The target is the biotin carboxyl carrier protein of acetyl-CoA carboxylase from Eubacteriales.

Target sequence: MEVDNILKIIDKVSDRKLSYFSYEEDGKKIVIKSKNKMSINKSDFNFENADKFFEEYSTESNTKDNIKDSTKDFSDEDINQVKSPIVGTFYSSATEGGEPFVKVGDTVTKGQVIGIIEAMKIMNDIESPYDGVIASVDVTNGQTVEYGQLLYEIK

Starting minibinder sequence: SAQKDFEKAVEFYLNVKKLFELVLEDPKNAEKFLIIGKKGYRLVVRGFLKMEKYAKEGDELAKIMAKVIAELLQRMQKQMDEAYQIKKKLNQ

In silico complex, binder last:
């Protein structure tokens, strides 16, 4: 079962507006559902309804599984945060239009350059203070960032 | 379960993708997308972290699911980067 095949299935679900698709190989099954959300895409899909949907799942008290502070139990022990040391403009690559320094899923090592913050015409390399896997990139290329603003999460 | 958490992550991704399509139809939506789409992005990140945990526990399918979600997150990052450039052009 290959990643690319599953990605193609996800693309087909999106492009064909399918509500359900399942794929099974060697007793392993993957299910992709978009029933109610695909039907909402008719005339009622908008930013406000999407915002309400995301908010429904984003709070600890609003989880279907009644997950209390359990996020600390599965993720927080190993999640390291990289925050901006200065106010400036964040860049994800060394050159405009170039490959990003890192992407979600990349393994990084301590001291590896993972971004740049430009402040007062000075380019400041942001090095990873941790070994690990990039779990999230919380800033956009060209975005202004503040002191202490979250840039990356590393697991 | 790994399958349930995977289904949710993919659903969040698909909804964010639909919001990005609204940005392409009307660039004035770029700022709304950067705020609301990021909420969906964070939910997909949670899905990635759950798959990584299941994979560490020995679930081989979760290992594949984590790689899939990482690719979805990279796509979402590109959507946010593009929306940010659109927003900047509108403000010039």
């Amino acid at each position: 079962m290959e990643v690319d095949n599953i990605l193609k299935i996800i693309d087909k679900v999106s492009d064909r507006k399918l509500s359900y698709f399942s794929y099974e190989e060697d007793g392993k099954k993957i299910v992709i559902k978009s029933k109610n959300k695909m039907s909402i895409n008719k005339s009622d899909f908008n930013f406000e309804n999407a915002d309400k949907f995301f908010e429904e799942y984003s709070t600890e008290s609003n989880t279907k599984d009644n997950i209390k502070d359990s996020t600390k139990d599965f993720s927080d022990e190993d999640i390291n945060q990289v925050k901006s040391p200065i106010v400036g403009t964040f860049y994800s690559s060394a050159t405009e239009g170039g490959e990003p320094f890192v992407k979600v899923g990349d393994t990084v090592t301590k001291g590896q350059v993972i971004g740049i913050i430009e402040a007062m015409k000075i380019m400041n390399d942001i090095e990873s203070p941790y070994d690990g896997v990039i779990a999230s990139v919380d800033v956009t290329n060209g975005q202004t960032v503040e002191y202490g603003q979250l840039l990356y999460e590393i697991k | 379960s790994a399958q349930k958490d995977f289904e949710k992550a993919v659903e969040f991704y698909l909804n964010v993708k639909k919001l990005f399509e609204l940005v392409l139809e009307d660039p004035k939506n770029a700022e709304k997308f950067l705020i609301i789409g990021k909420k969906g992005y964070r939910l997909v990140v949670r899905g990635f972290l759950k798959m990584e945990k299941y994979a560490k526990e020995g679930d081989e399918l979760a290992k594949i699911m984590a790689k899939v979600i990482a690719e979805l997150l990279q796509r979402m990052q590109k959507q946010m980067d593009e929306a940010y450039q659109i927003k900047k052009k509108l403000n010039q």

All structures and binding changes described here are computational predictions, not measurements.

It would seem that K39Y with V68N leaves predicted affinity about where it was. Lys39, in binder helix 2, forms salt bridges with target Asp51 and Glu55, whereas tyrosine keeps only the contact with target Phe54. In helix 3, Asn68 retains valine's contacts with target Val3 and Ile6 and adds Leu7. The salt bridges may be dispensable, or their loss may be offset. Neither replacement is kept.

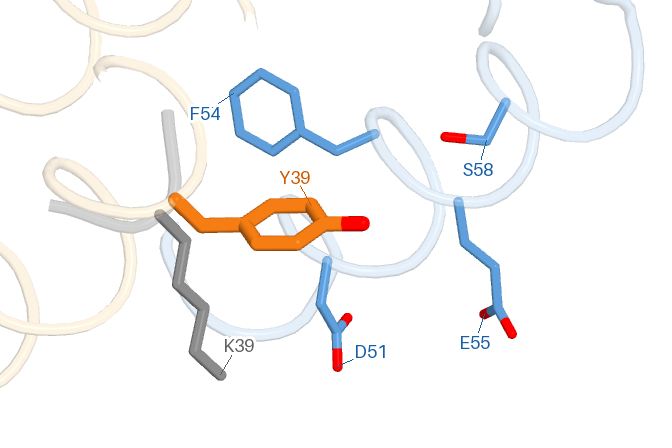
K39Y beside target Asp51, Phe54 and Glu55, with the old side chain gray, the new one orange and target residues blue. These views use one predicted model apiece and draw its polar contacts as dashes; the text follows the consensus of the predictions, so the two can differ.

Once K53M and R75L are in the starting sequence, affinity is expected to be lower. Binder position 53 has no stable contact as either lysine or methionine. Arg75 in helix 3 pairs with target Asp11, while leucine loses touch with the target. The missing charge pair is the likelier cause, though it is not tested alone, and both replacements are dropped.

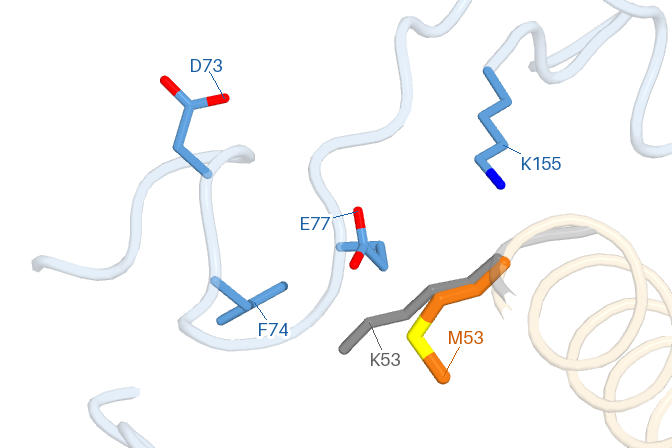
K53M near target Asp73, Phe74 and Lys155.

The model says F6L with F48I weakens the interface. The binder shifts: position 6 in helix 1 moves from target Ile30 to Ile32, and position 48 in helix 2 leaves target Ala135 for Pro85 and Tyr147. Binder Lys38 and Tyr41 lose their hydrogen bonds to the target backbone. One or both aromatic rings may help to seat the binder, and the starting design stays in place.

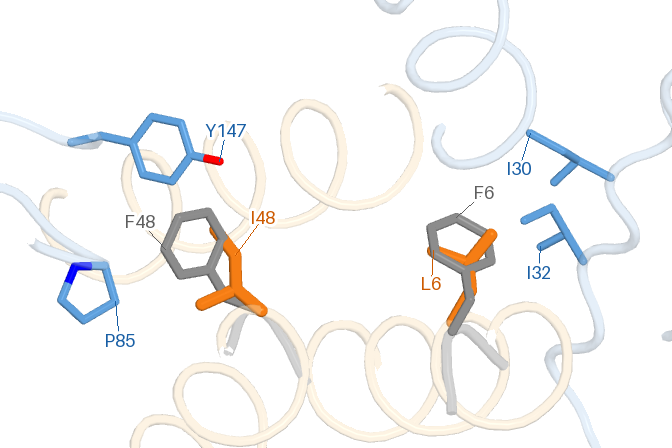
F6L and F48I with target Ile30, Ile32, Pro85 and Tyr147, the old binder overlaid on the new pose.

Q3E with Q77E appears to leave predicted affinity lower and is also set aside. Binder Gln3 lies against target Ile30 and Val31 and hydrogen-bonds to the Val31 backbone, but Glu3 only grazes target Lys29. Binder position 77 still touches target Val137 but loses its hydrogen bond to the Val139 backbone. Glutamate, unlike glutamine, cannot donate a side-chain hydrogen bond, which may matter at either site.

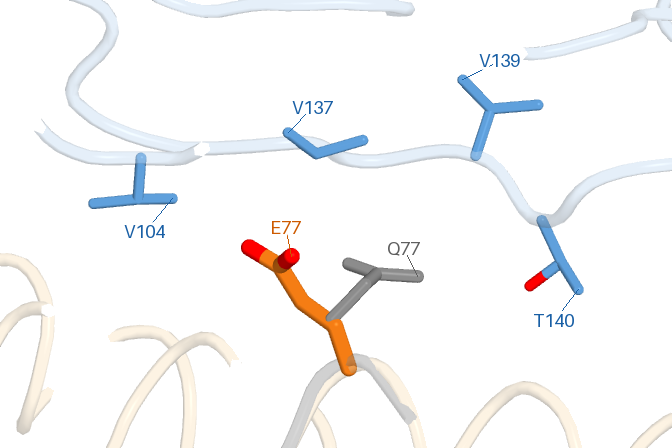
Q77E near target Val137, Val139 and Thr140.

With K17E in the sequence, computed affinity is essentially unchanged. Lysine and glutamate at this helix 1 position both hydrogen-bond to target Ser14, whose hydroxyl can donate or accept. The sign of the charge seems to matter little, and Lys17 is retained.

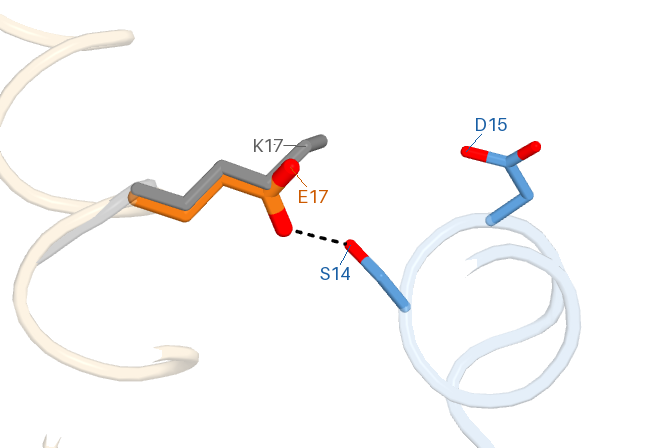
K17E beside target Ser14 and Asp15.

According to the model, Y13V with K53L weakens the interface. Tyr13 in binder helix 1 rests on target Ile10, which the shorter valine fails to reach. Binder Leu53 gains a contact with target Thr71, but this perhaps cannot make up for the lost aromatic packing. Neither is carried forward.

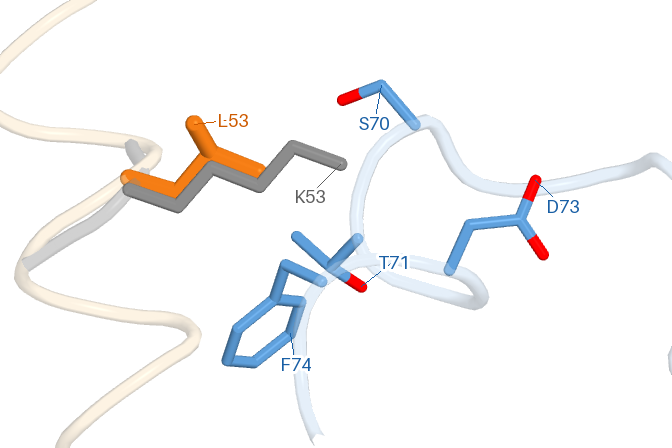
K53L near target Thr71, Asp73 and Phe74.

L22I seems to leave predicted affinity much as it was. Both isomers pack against target Phe47 from binder helix 1, suggesting that the ring accepts either branching pattern. The starting design remains the best design so far.

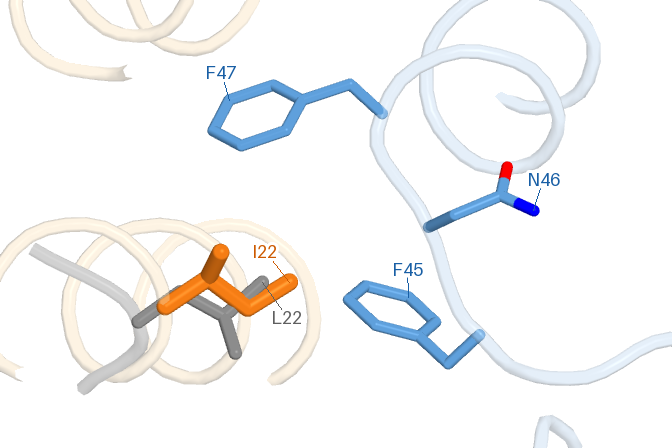
L22I beside target Phe45 and Phe47.

Once K56E and L73A are introduced, affinity is predicted to be higher. Lys56 in binder helix 2 sits close to the like charge of target Lys155, and glutamate turns this into a salt bridge. In helix 3, the smaller Ala73 still touches target Val104. Relief of repulsion is a plausible explanation, although a better fit of alanine could contribute. This becomes the best design so far.

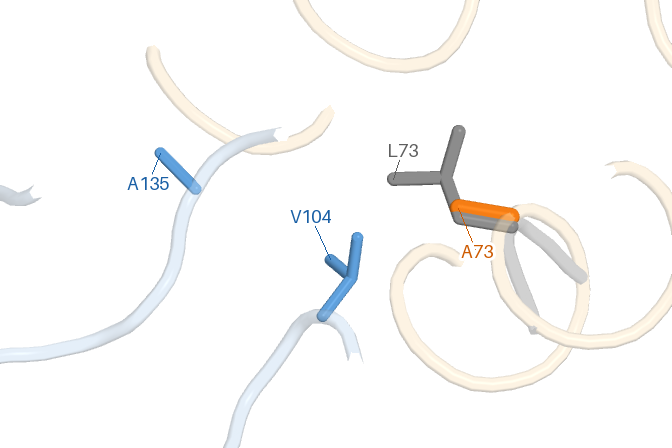
L73A near target Val104 and Ala135.

The model finds that adding L49F weakens the interface. Leu49 in binder helix 2 fits among target Phe74, Ile79, Ala135 and Lys155. Phenylalanine exchanges Ile79 for Val133, while the neighboring binder Phe48 loses both Val133 and Ala135. The larger ring appears to crowd its neighbor, so leucine stays.

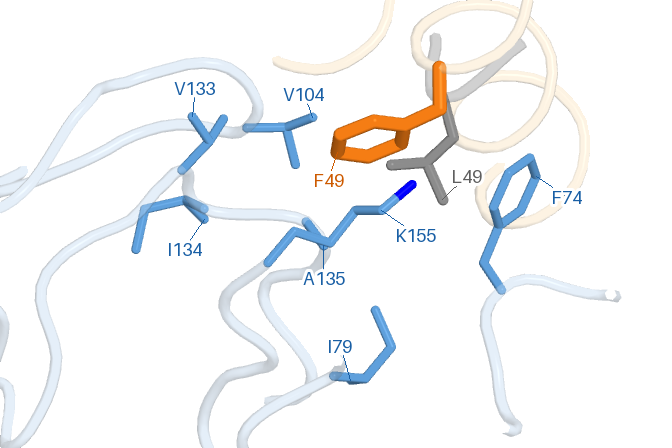
L49F among target Phe74, Ile79, Val133, Ala135 and Lys155.

It would seem that E52D with M80H leaves predicted affinity far lower. Binder Glu52 forms a salt bridge with target Lys155, but the shorter aspartate has no lasting contact. Binder Met80 only brushes target Thr140, and histidine makes no steady contact. The binder shifts, again losing the backbone hydrogen bonds made by its Lys38 and Tyr41. Reduced reach at position 52 or added polarity at 80 could be responsible, and both replacements are discarded.

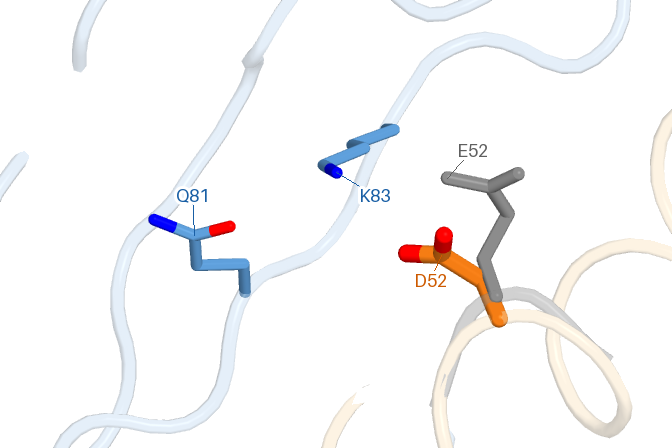
E52D with target Gln81 and Lys83, the old binder overlaid on the new pose.

With F48I alone added to the best design so far, expected affinity is much lower. Binder Phe48 spans target Val104, Gly105, Val133 and Ala135, whereas isoleucine holds none of them. Nearby binder residues Tyr41, Val45 and Leu49 also lose contacts. The broad ring probably anchors this part of helix 2, and it is retained. This replacement may also account for the earlier decline with F6L.

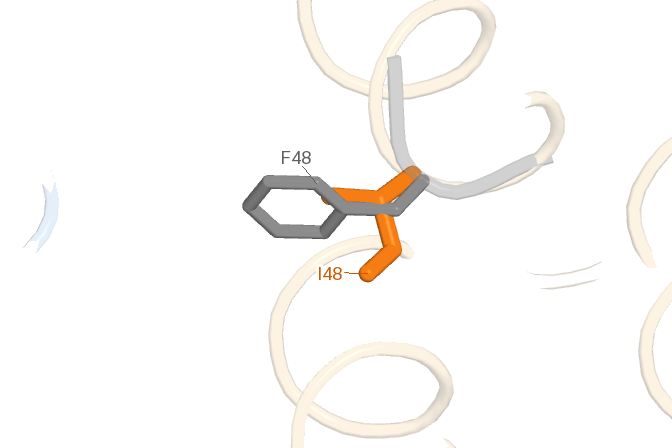
F48I, with the old binder overlaid on the new pose and no target residue close enough to be drawn.

The model says Q74E with Q77E greatly weakens the interface. In binder helix 3, Gln74 touches target Lys103 and hydrogen-bonds to the Val104 backbone, while Gln77 lies on target Val137. Neither glutamate keeps a stable contact, and helix 2 loses backbone hydrogen bonds too. This surface, close to target Asp138, may tolerate added negative charge poorly. The pair is dropped; Q77E has now featured in two unfavorable predictions, though never alone.

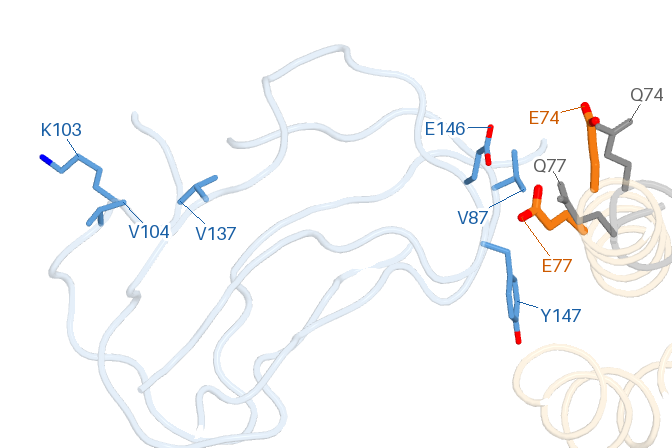
Q74E and Q77E near target Lys103, Val104 and Val137.

K32E appears to leave computed affinity where it was. Either side chain in binder helix 2 lies against target Phe47, presumably through its methylene groups rather than its charged tip. The replacement is not adopted.

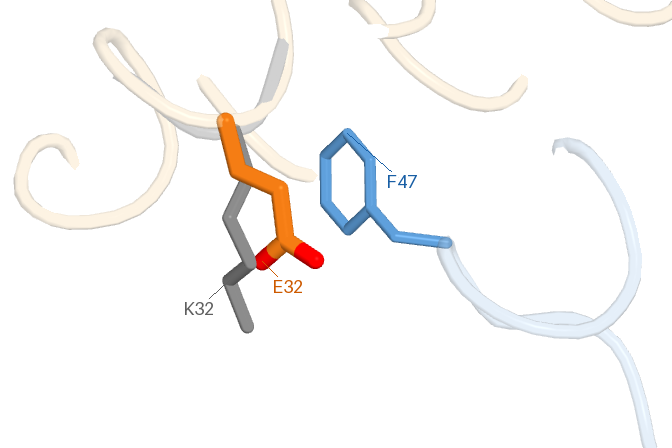
K32E beside target Phe47.

Once K18R and E71V are in the sequence, predicted affinity is higher. Binder position 18 still contacts target Phe45, and position 71 still contacts target Leu7, so the contacts alone do not explain the gain. Arginine's flat guanidinium group may suit the aromatic ring, and valine may be a better partner for leucine than a charged residue is. Both are carried into the best design so far.

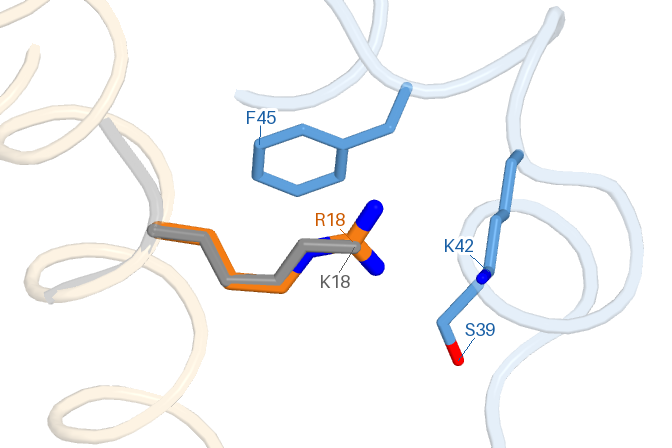
K18R near target Ser39, Lys42 and Phe45.

The model indicates that E52L strengthens the interface further, and it is kept. Binder Leu52 gives up glutamate's salt bridge with target Lys155 but still packs against that residue. Together with the loss of contact seen for aspartate, this suggests that reaching the lysine, probably its aliphatic stem, matters more here than pairing with its charge.

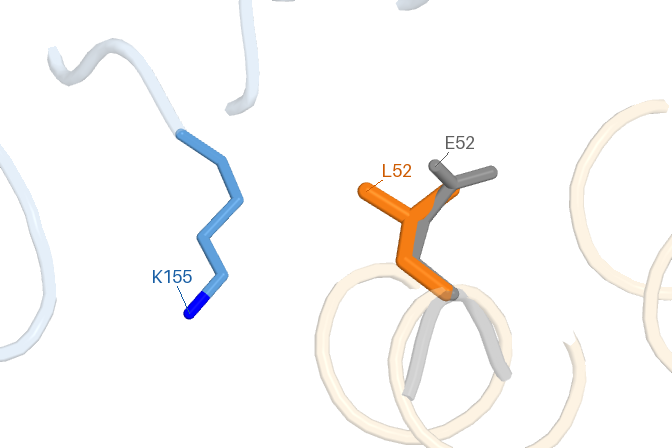
E52L beside target Lys155.

The best design overall carries K18R, E52L, K56E, E71V and L73A. It has a confidently modelled interface and is predicted to bind far better than the starting design.

Final sequence: SAQKDFEKAVEFYLNVKRLFELVLEDPKNAEKFLIIGKKGYRLVVRGFLKMLKYAEEGDELAKIMAKVIAVLAQRMQKQMDEAYQIKKKLNQ

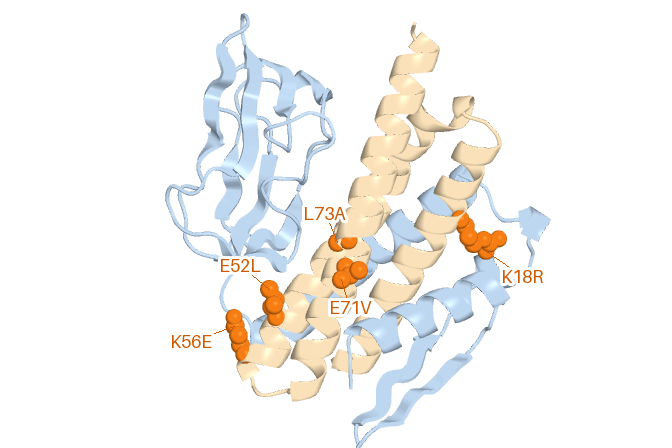
The final complex, with the target pale blue, the binder pale orange and side chains that differ from the start as orange spheres.

The predictions favor an aromatic ring at binder position 48, over target Val104, Val133 and Ala135, with leucine beside it at 49 and at 52, against target Lys155. Glutamate at 56 with alanine at 73 is favored as a pair, although the Glu56 salt bridge is absent from the final model, as is arginine at 18 with valine at 71. Evidence from paired replacements supports keeping binder Phe6 and Tyr13 for hydrophobic packing, Arg75 for target Asp11, and neutral glutamines at 3, 74 and 77. Binder positions 17, 22 and 32 tolerate the alternatives tried. The changes the predictions disfavor are isoleucine at 48, a bulky ring at 49, aspartate at 52 together with histidine at 80, and pairs of glutamates in place of those glutamines.